Q: What is the target?

A: It is a rhodanese-like domain-containing protein from Pseudoxanthomonas, possibly just one domain of it. The binder is an 88-residue minibinder. All structures here are predicted, and every change in binding is a computational estimate, not a measurement.

Q: These are the starting sequences.

Target: MLGAAAPVPLAKPVLTSDSAVARTCLVDAATASKDARVIDLRPRDQYAAFHIPGADNQPMTALMNQGSKKAVVYDGGKLPQDAQLLCERLARYGLTQFQVIDGGLASWSQLHAPARAAEVSRLSDADVSSALLANEGQVLALSAEFNPVLKSIQSQARKPGKRLIVLASSPALLPQIQKQLSRKPGGRTALYWIGDAGRLQSLISTHIAQDQKRLEGPGHSNTCSSL

Binder: NIFDAWEETTKDEEQLKDSIYNMLLLVYVLGDEDYYEEAKKYAYKILARVTKDKSEEEQKELEKEVEEIFEKYKNAETDEEIYNIMYN

Predicted complex (target, then binder):
């Protein structure tokens, strides 16, 4: 056998970090909700559990029907590129009346609602696999059980992103971690996933397999039929 | 104790360094030097357990490596320096 086995390429989102659209659209979480109309783009169940005081809950698609009135919008901020991707989407639709909270609710709550920040900053199963495979933050694994899973993830020699990704088998340390992070001016935003190593391995393997299908097979027709 | 999970779940010498890096990252996040000394104490507890069947020479070599990791952390001043400890 003559060749080295090449690693299977992972389909990663590519986000250019510097654009004029991002600089005019992104608004700092520290000042974002002051004296502004605020729209929460998250699903209703997340909005009902907690939202920026005074925010309205509307889906992204409803923004096309808002007229020219200015507003600040936000999502959960679970992935660091989400706010920039939202800004790019708004620009493609010509919706220049909207600004996006940089870092979403995760960053906003660390500054303005620290008692709720750890709860608000929980990563779903889909989001944790995306964050780890994209190297979106420094990983804090609160037990050694996660180490074999993390070693199996191939990464570039690039730095992790600015976030802290906390992997825990229980919620026991999360309030203490969040309390310390909220005390630090300019502290990093933490995202929290709770589960076991077997479940994390399954999520990572499934995500890689789905990425490989997208690169190899025909696309699945996924229509937003409105009837 | 906040370091108990690593002490309970670290199985062997291969995992020991990874657990130390994670304990030190928690020390860095928490920003309290008392956690540094406690993490070091737990690192040596784990080391003693995972090397109980190893020669004295093997144990001393690993003890030297562990001490060097903690010294590099103690001297680190930036997030970049802490990240680089974990890659060495």

Where is the site?

A: It spans a target strand and loop, Q138 to S143, and nearby helices carrying N147, K151, L173, I177 and L181. The binder meets it mainly with helices 1 and 2.

Q: The first trial changes the binder's I to Y at position 2, A to T at position 5 and T to N at position 9. What happens?

A: It underperforms in silico, so the starting design remains the current lead. Y2 adds a hydrogen bond to the target's A141 backbone, but N9 lacks threonine's bond to the A144 backbone, and T5 only grazes S143. The binder shifts, breaking its D18 salt bridge to the target's K151. These losses may outweigh the new bond.

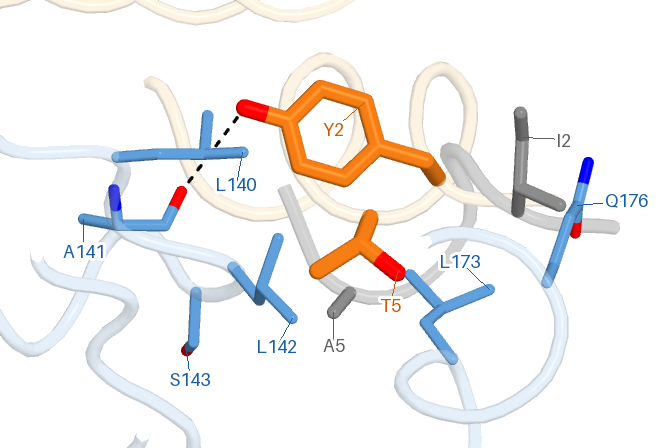
Substitutions at binder positions 2 (I to Y) and 5 (A to T) near target A141, S143 and L173, with old side chains gray, new ones orange and target residues blue. Each close-up shows one of several predicted models, with close polar atoms joined by dashes; some don't hold up in repeat predictions, and the text doesn't count them.

Q: What about A to Q at position 5, N to L at position 22 and L to E at position 30?

A: The predicted loss is large, and the binder cannot be placed reliably. N22, in helix 2, had hydrogen-bonded to the target's A141 backbone, which a leucine side chain cannot do. E30 also puts charge where leucine lay against the target's Q176 and Q180. Any of the substitutions could contribute.

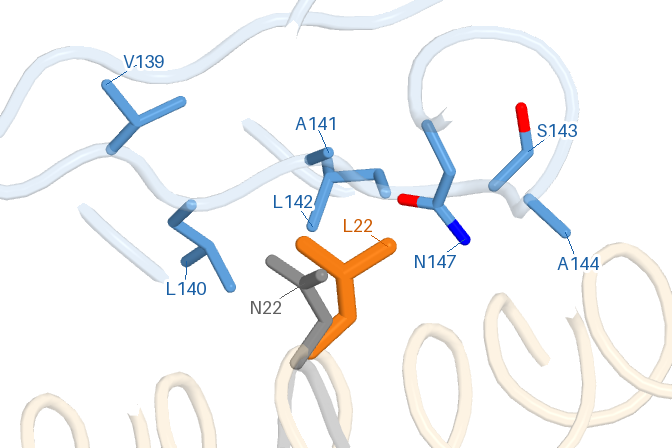
N to L at position 22, overlaid on the earlier pose near target L140, A141 and N147.

Q: And I to N at position 82?

A: The modelled interface improves, making this the current lead. In helix 5, isoleucine only brushed the target's Q138, and asparagine has no lasting contact. A polar residue may suit an exposed spot, but the contacts do not explain the gain.

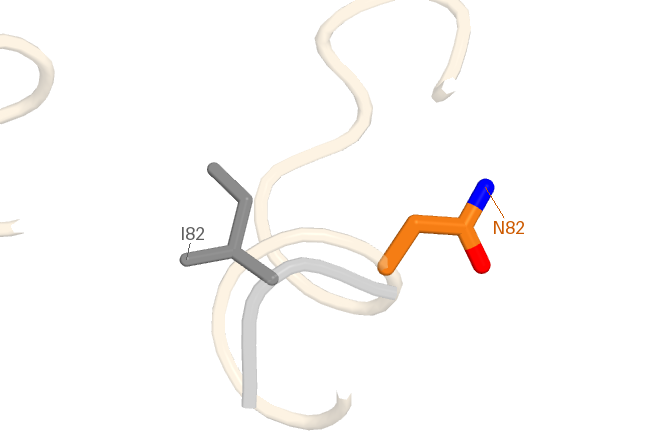
I to N at position 82, with the old binder overlaid on the new pose and no target residue nearby.

Q: How does E to Y at position 14 fare?

A: It is expected to be a weaker binder and is dropped. Neither residue at this helix 2 position touches the target consistently, and the binder's N22 even gains a hydrogen bond to the target's N147. The contacts leave the loss unexplained.

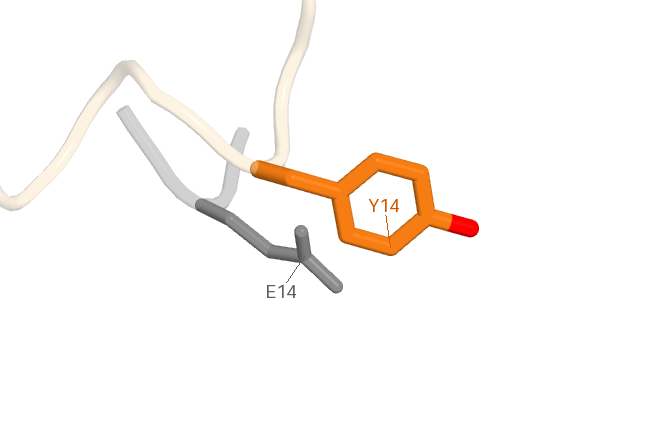
E to Y at position 14, with no target residue close enough to show.

Q: What does D to R at position 18 do?

A: It brings a predicted loss. Both side chains rest against the target's N147, but arginine brings positive charge near K151, aspartate's partner in the starting design, and may be repelled. The binder's Y87 also loses a hydrogen bond to the target's V139 backbone. D18 stays.

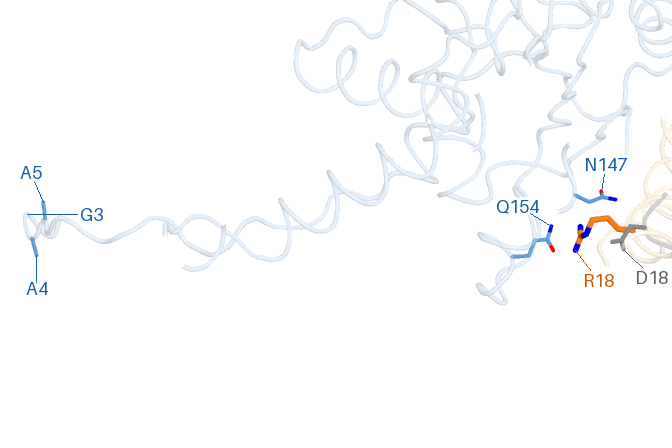
D to R at position 18, near target N147 and Q154.

Q: Next are A to N at position 5, V to I at position 29 and Y to N at position 83.

A: The variant outperforms in silico and becomes the current lead. N5 trades alanine's contact with the target's S143 for a hydrogen bond to the L142 backbone. I29 keeps valine's hydrophobic contact with L181, loses I177, and bonds to K184 through its own backbone. N83 hydrogen-bonds to the target's R188, where tyrosine had no steady partner. The added bonds plausibly help, though no substitution can be credited alone.

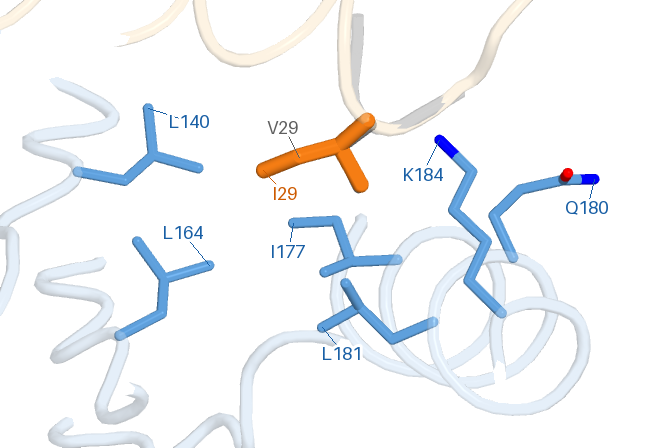
V to I at position 29, near target I177, L181 and K184.

Q: What of D to E at position 18, S to N at position 19 and L to V at position 26?

A: The modelled interface deteriorates sharply, and the variant is discarded. The binder docks differently: E18 lacks aspartate's contacts with the target's N147 and K151, and N19 loses serine's light touch on A144 and N147. The shorter V26 meets L140 and L142 but no longer I177. Side-chain length may matter even when chemistry is conserved.

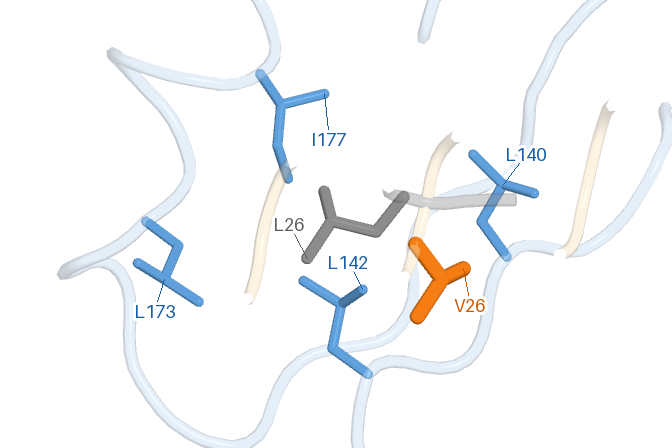
L to V at position 26, among target L140, L142 and I177.

Q: And T to K at position 9 with Y to T at position 35?

A: Predicted binding is essentially unchanged, so the current lead stands. K9 exchanges threonine's hydrogen bonds to the target's S143 and A144 for a salt bridge with E145, while the binder's N5 picks up bonds to S143 and A144. T35, in helix 3, loses tyrosine's bond to Q176. Gains and losses may cancel.

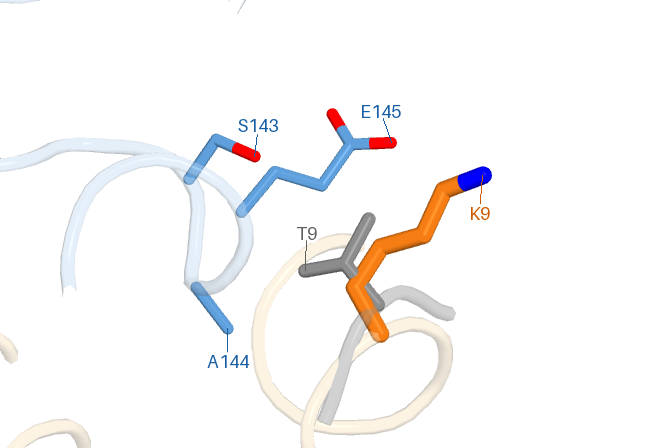
T to K at position 9, beside target S143, A144 and E145.

Q: What follows from T to R at position 9 and N to V at position 22?

A: A much weaker binder is expected, with no dependable docking arrangement, and it is set aside. Since position 9 accommodated lysine's positive charge, suspicion falls more on valine, which cannot reproduce N22's bond to the target's A141 backbone. That remains an inference.

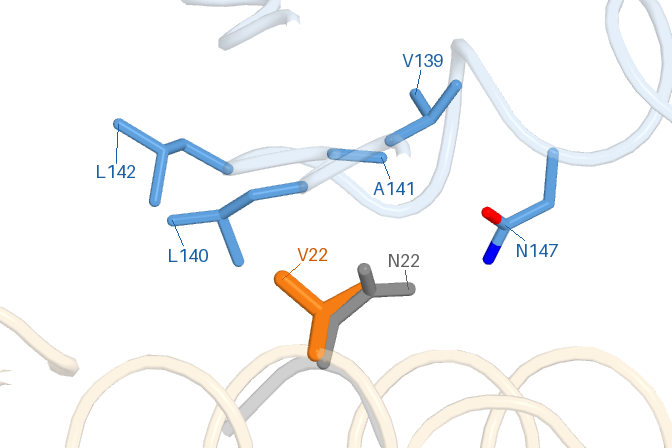
N to V at position 22, overlaid on the earlier pose near target L140, A141 and N147.

Q: How about Q to M at position 15 and Y to P at position 87?

A: This is a predicted gain, and both enter the current lead. Glutamine only skimmed the target's A144, N147 and P148, whereas methionine settles against A144 and P148, a nonpolar patch that plausibly suits it. P87, in the terminal loop, gives up tyrosine's contact with Q138. The binder also shifts, bringing its W6 against A144, so methionine may not be the whole explanation.

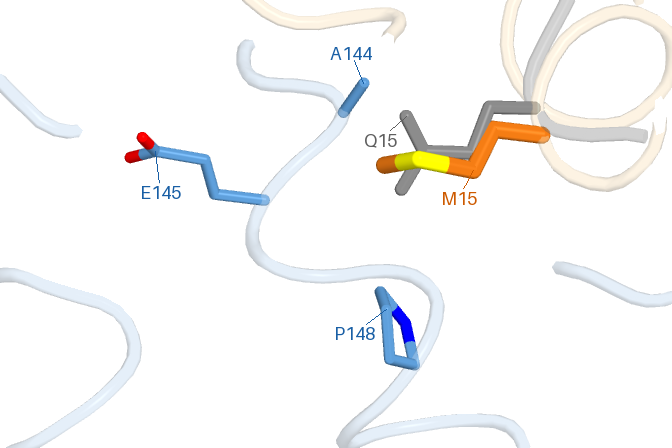
Q to M at position 15, beside target A144, E145 and P148.

Q: What about M to V at position 86 and N to G at position 88?

A: The variant performs about the same in silico and is not kept. The pose shifts, and both loop positions lose touch with the target's Q138, which methionine grazed and asparagine leaned against. Those contacts seem dispensable.

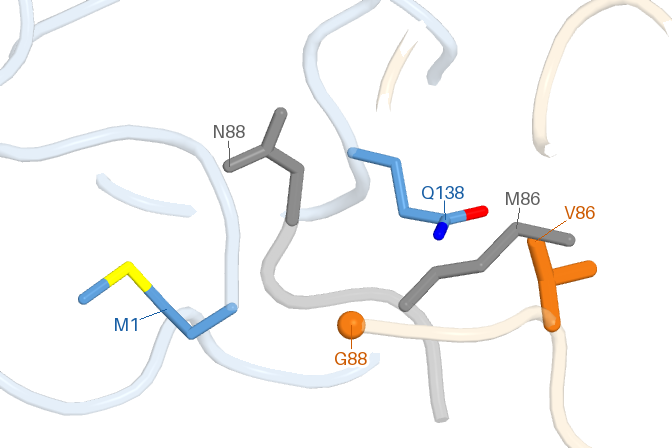
M to V at position 86 and N to G at position 88, near target M1 and Q138, with the old binder overlaid on the new pose.

Q: And N to I at position 84?

A: There is no clear predicted change, so N84 stays. This helix 5 position swaps faint contacts with the target's P7, V8 and L10 for one with Q138. The binder moves, bringing its E81 against the target's P160 and G161, without apparent benefit.

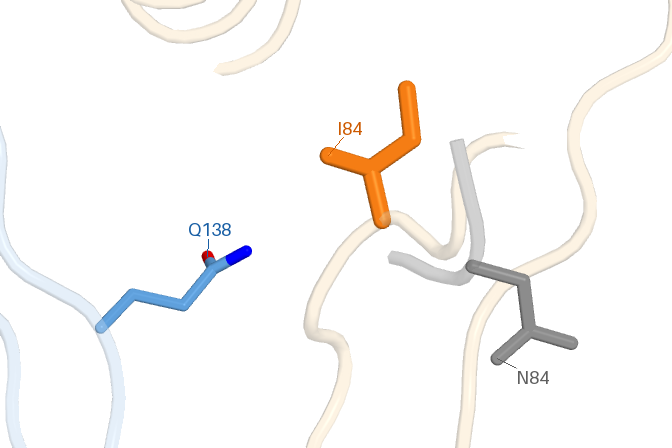
N to I at position 84, near target Q138, with the old binder overlaid on the new pose.

Q: What comes of M to K at position 15, N to I at position 22 and I to M at position 85?

A: They underperform badly in silico, leaving the binder's placement uncertain, and are dropped. Lysine brings charge to the target's A144 and P148 patch, and isoleucine cannot make N22's hydrogen bonds to A141 and N147. I85 had no stable contact, so the other substitutions are likelier causes.

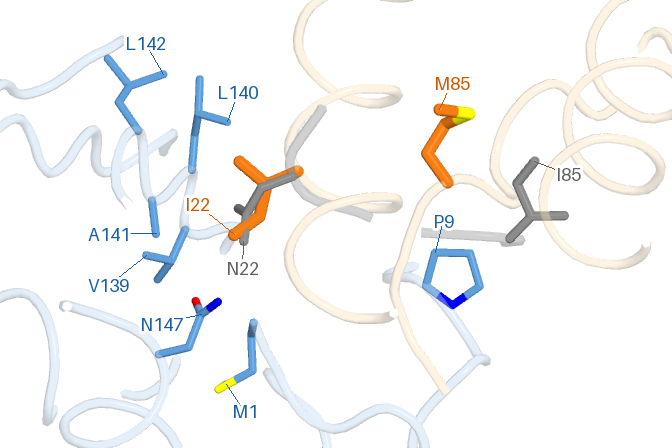
Substitutions at positions 22 (N to I) and 85 (I to M), overlaid on the earlier pose near target P9, A141 and N147.

Q: What about N to D at position 22 with P to T at position 87?

A: The predicted loss is large, and the current lead holds. The binder adopts another pose, with D22 against the target's L164 and salt-bridged to R188, away from A141 and N147. T87 loses proline's faint contact with A6. Aspartate resembles asparagine in shape but cannot donate a side-chain hydrogen bond, which may be what every replacement at position 22 lacks.

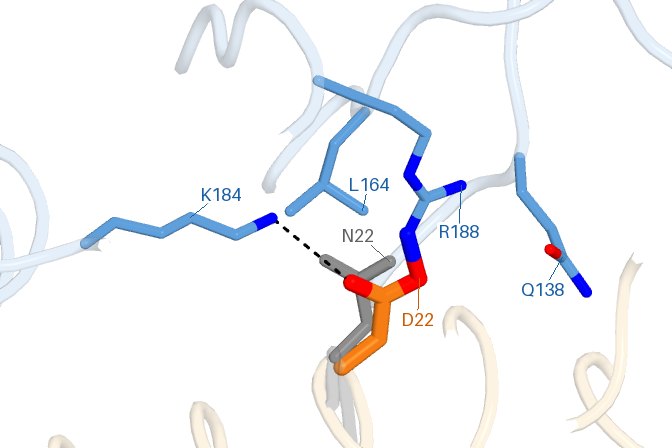
N to D at position 22, near target L164 and R188, with the old binder overlaid on the new pose.

Q: And N to D at position 5, S to I at position 19 and Y to F at position 35?

A: The modelled interface deteriorates greatly, so none is retained. D5 loses asparagine's hydrogen bonds to the target's S143 and S169. I19 presses against A144, while the binder shifts and its W6 and T9 stop nestling there. F35 meets Q180 but lacks the hydroxyl that bonded to Q176. That bond was lost earlier without a net penalty, so positions 5 and 19 look more suspect.

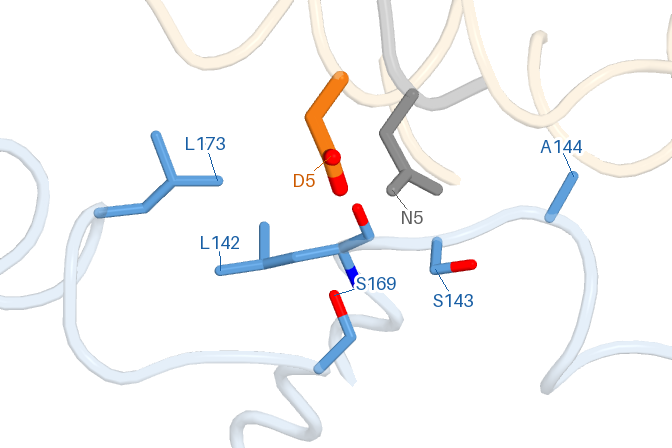
N to D at position 5, near target S143, S169 and L173.

Q: How does M to I at position 86 fare?

A: Predicted binding holds level, and M86 stays. Despite a shift in pose, isoleucine just brushes the target's Q138, as methionine did, suggesting a peripheral position.

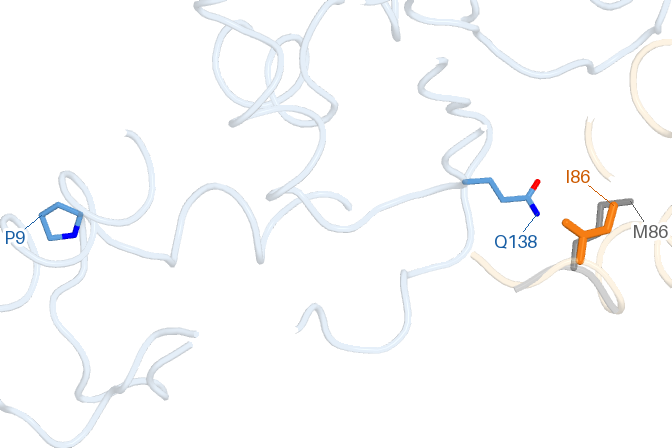
M to I at position 86, near target P9 and Q138.

Q: Which design is best overall?

A: The one carrying N5, M15, I29, N82, N83 and P87. It is expected to be a much stronger binder than the start, and its interface is predicted with confidence.

Final binder: NIFDNWEETTKDEEMLKDSIYNMLLLVYILGDEDYYEEAKKYAYKILARVTKDKSEEEQKELEKEVEEIFEKYKNAETDEENNNIMPN

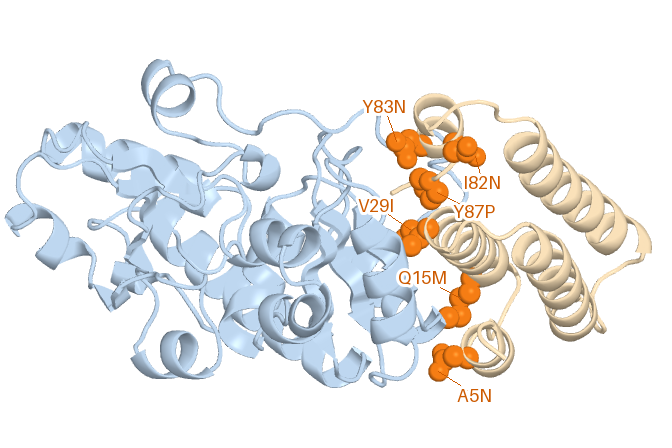
The final complex, with the target pale blue, the binder pale orange and side chains that differ from the start as orange spheres.

Q: What does this target want from a binder?

A: The predictions favor hydrogen bonding along the target's A141 to A144 stretch, supplied by the binder's N5, W6, T9 and N22. Beside it, they favor nonpolar side chains: M15 against A144 and P148, and L25, L26 and I29 over L140, I177 and L181. D18 complements the target's K151, and N83 reaches R188.

They disfavor arginine at position 18, tyrosine at position 14 and, above all, replacing N22. Every variant lacking it shows a large predicted loss, although each has other substitutions too. Shortening L26 or making position 5 acidic also looks risky, with the same caveat. Positions 84, 86 and 88 appear tolerant, but their substitutions offer no predicted gain.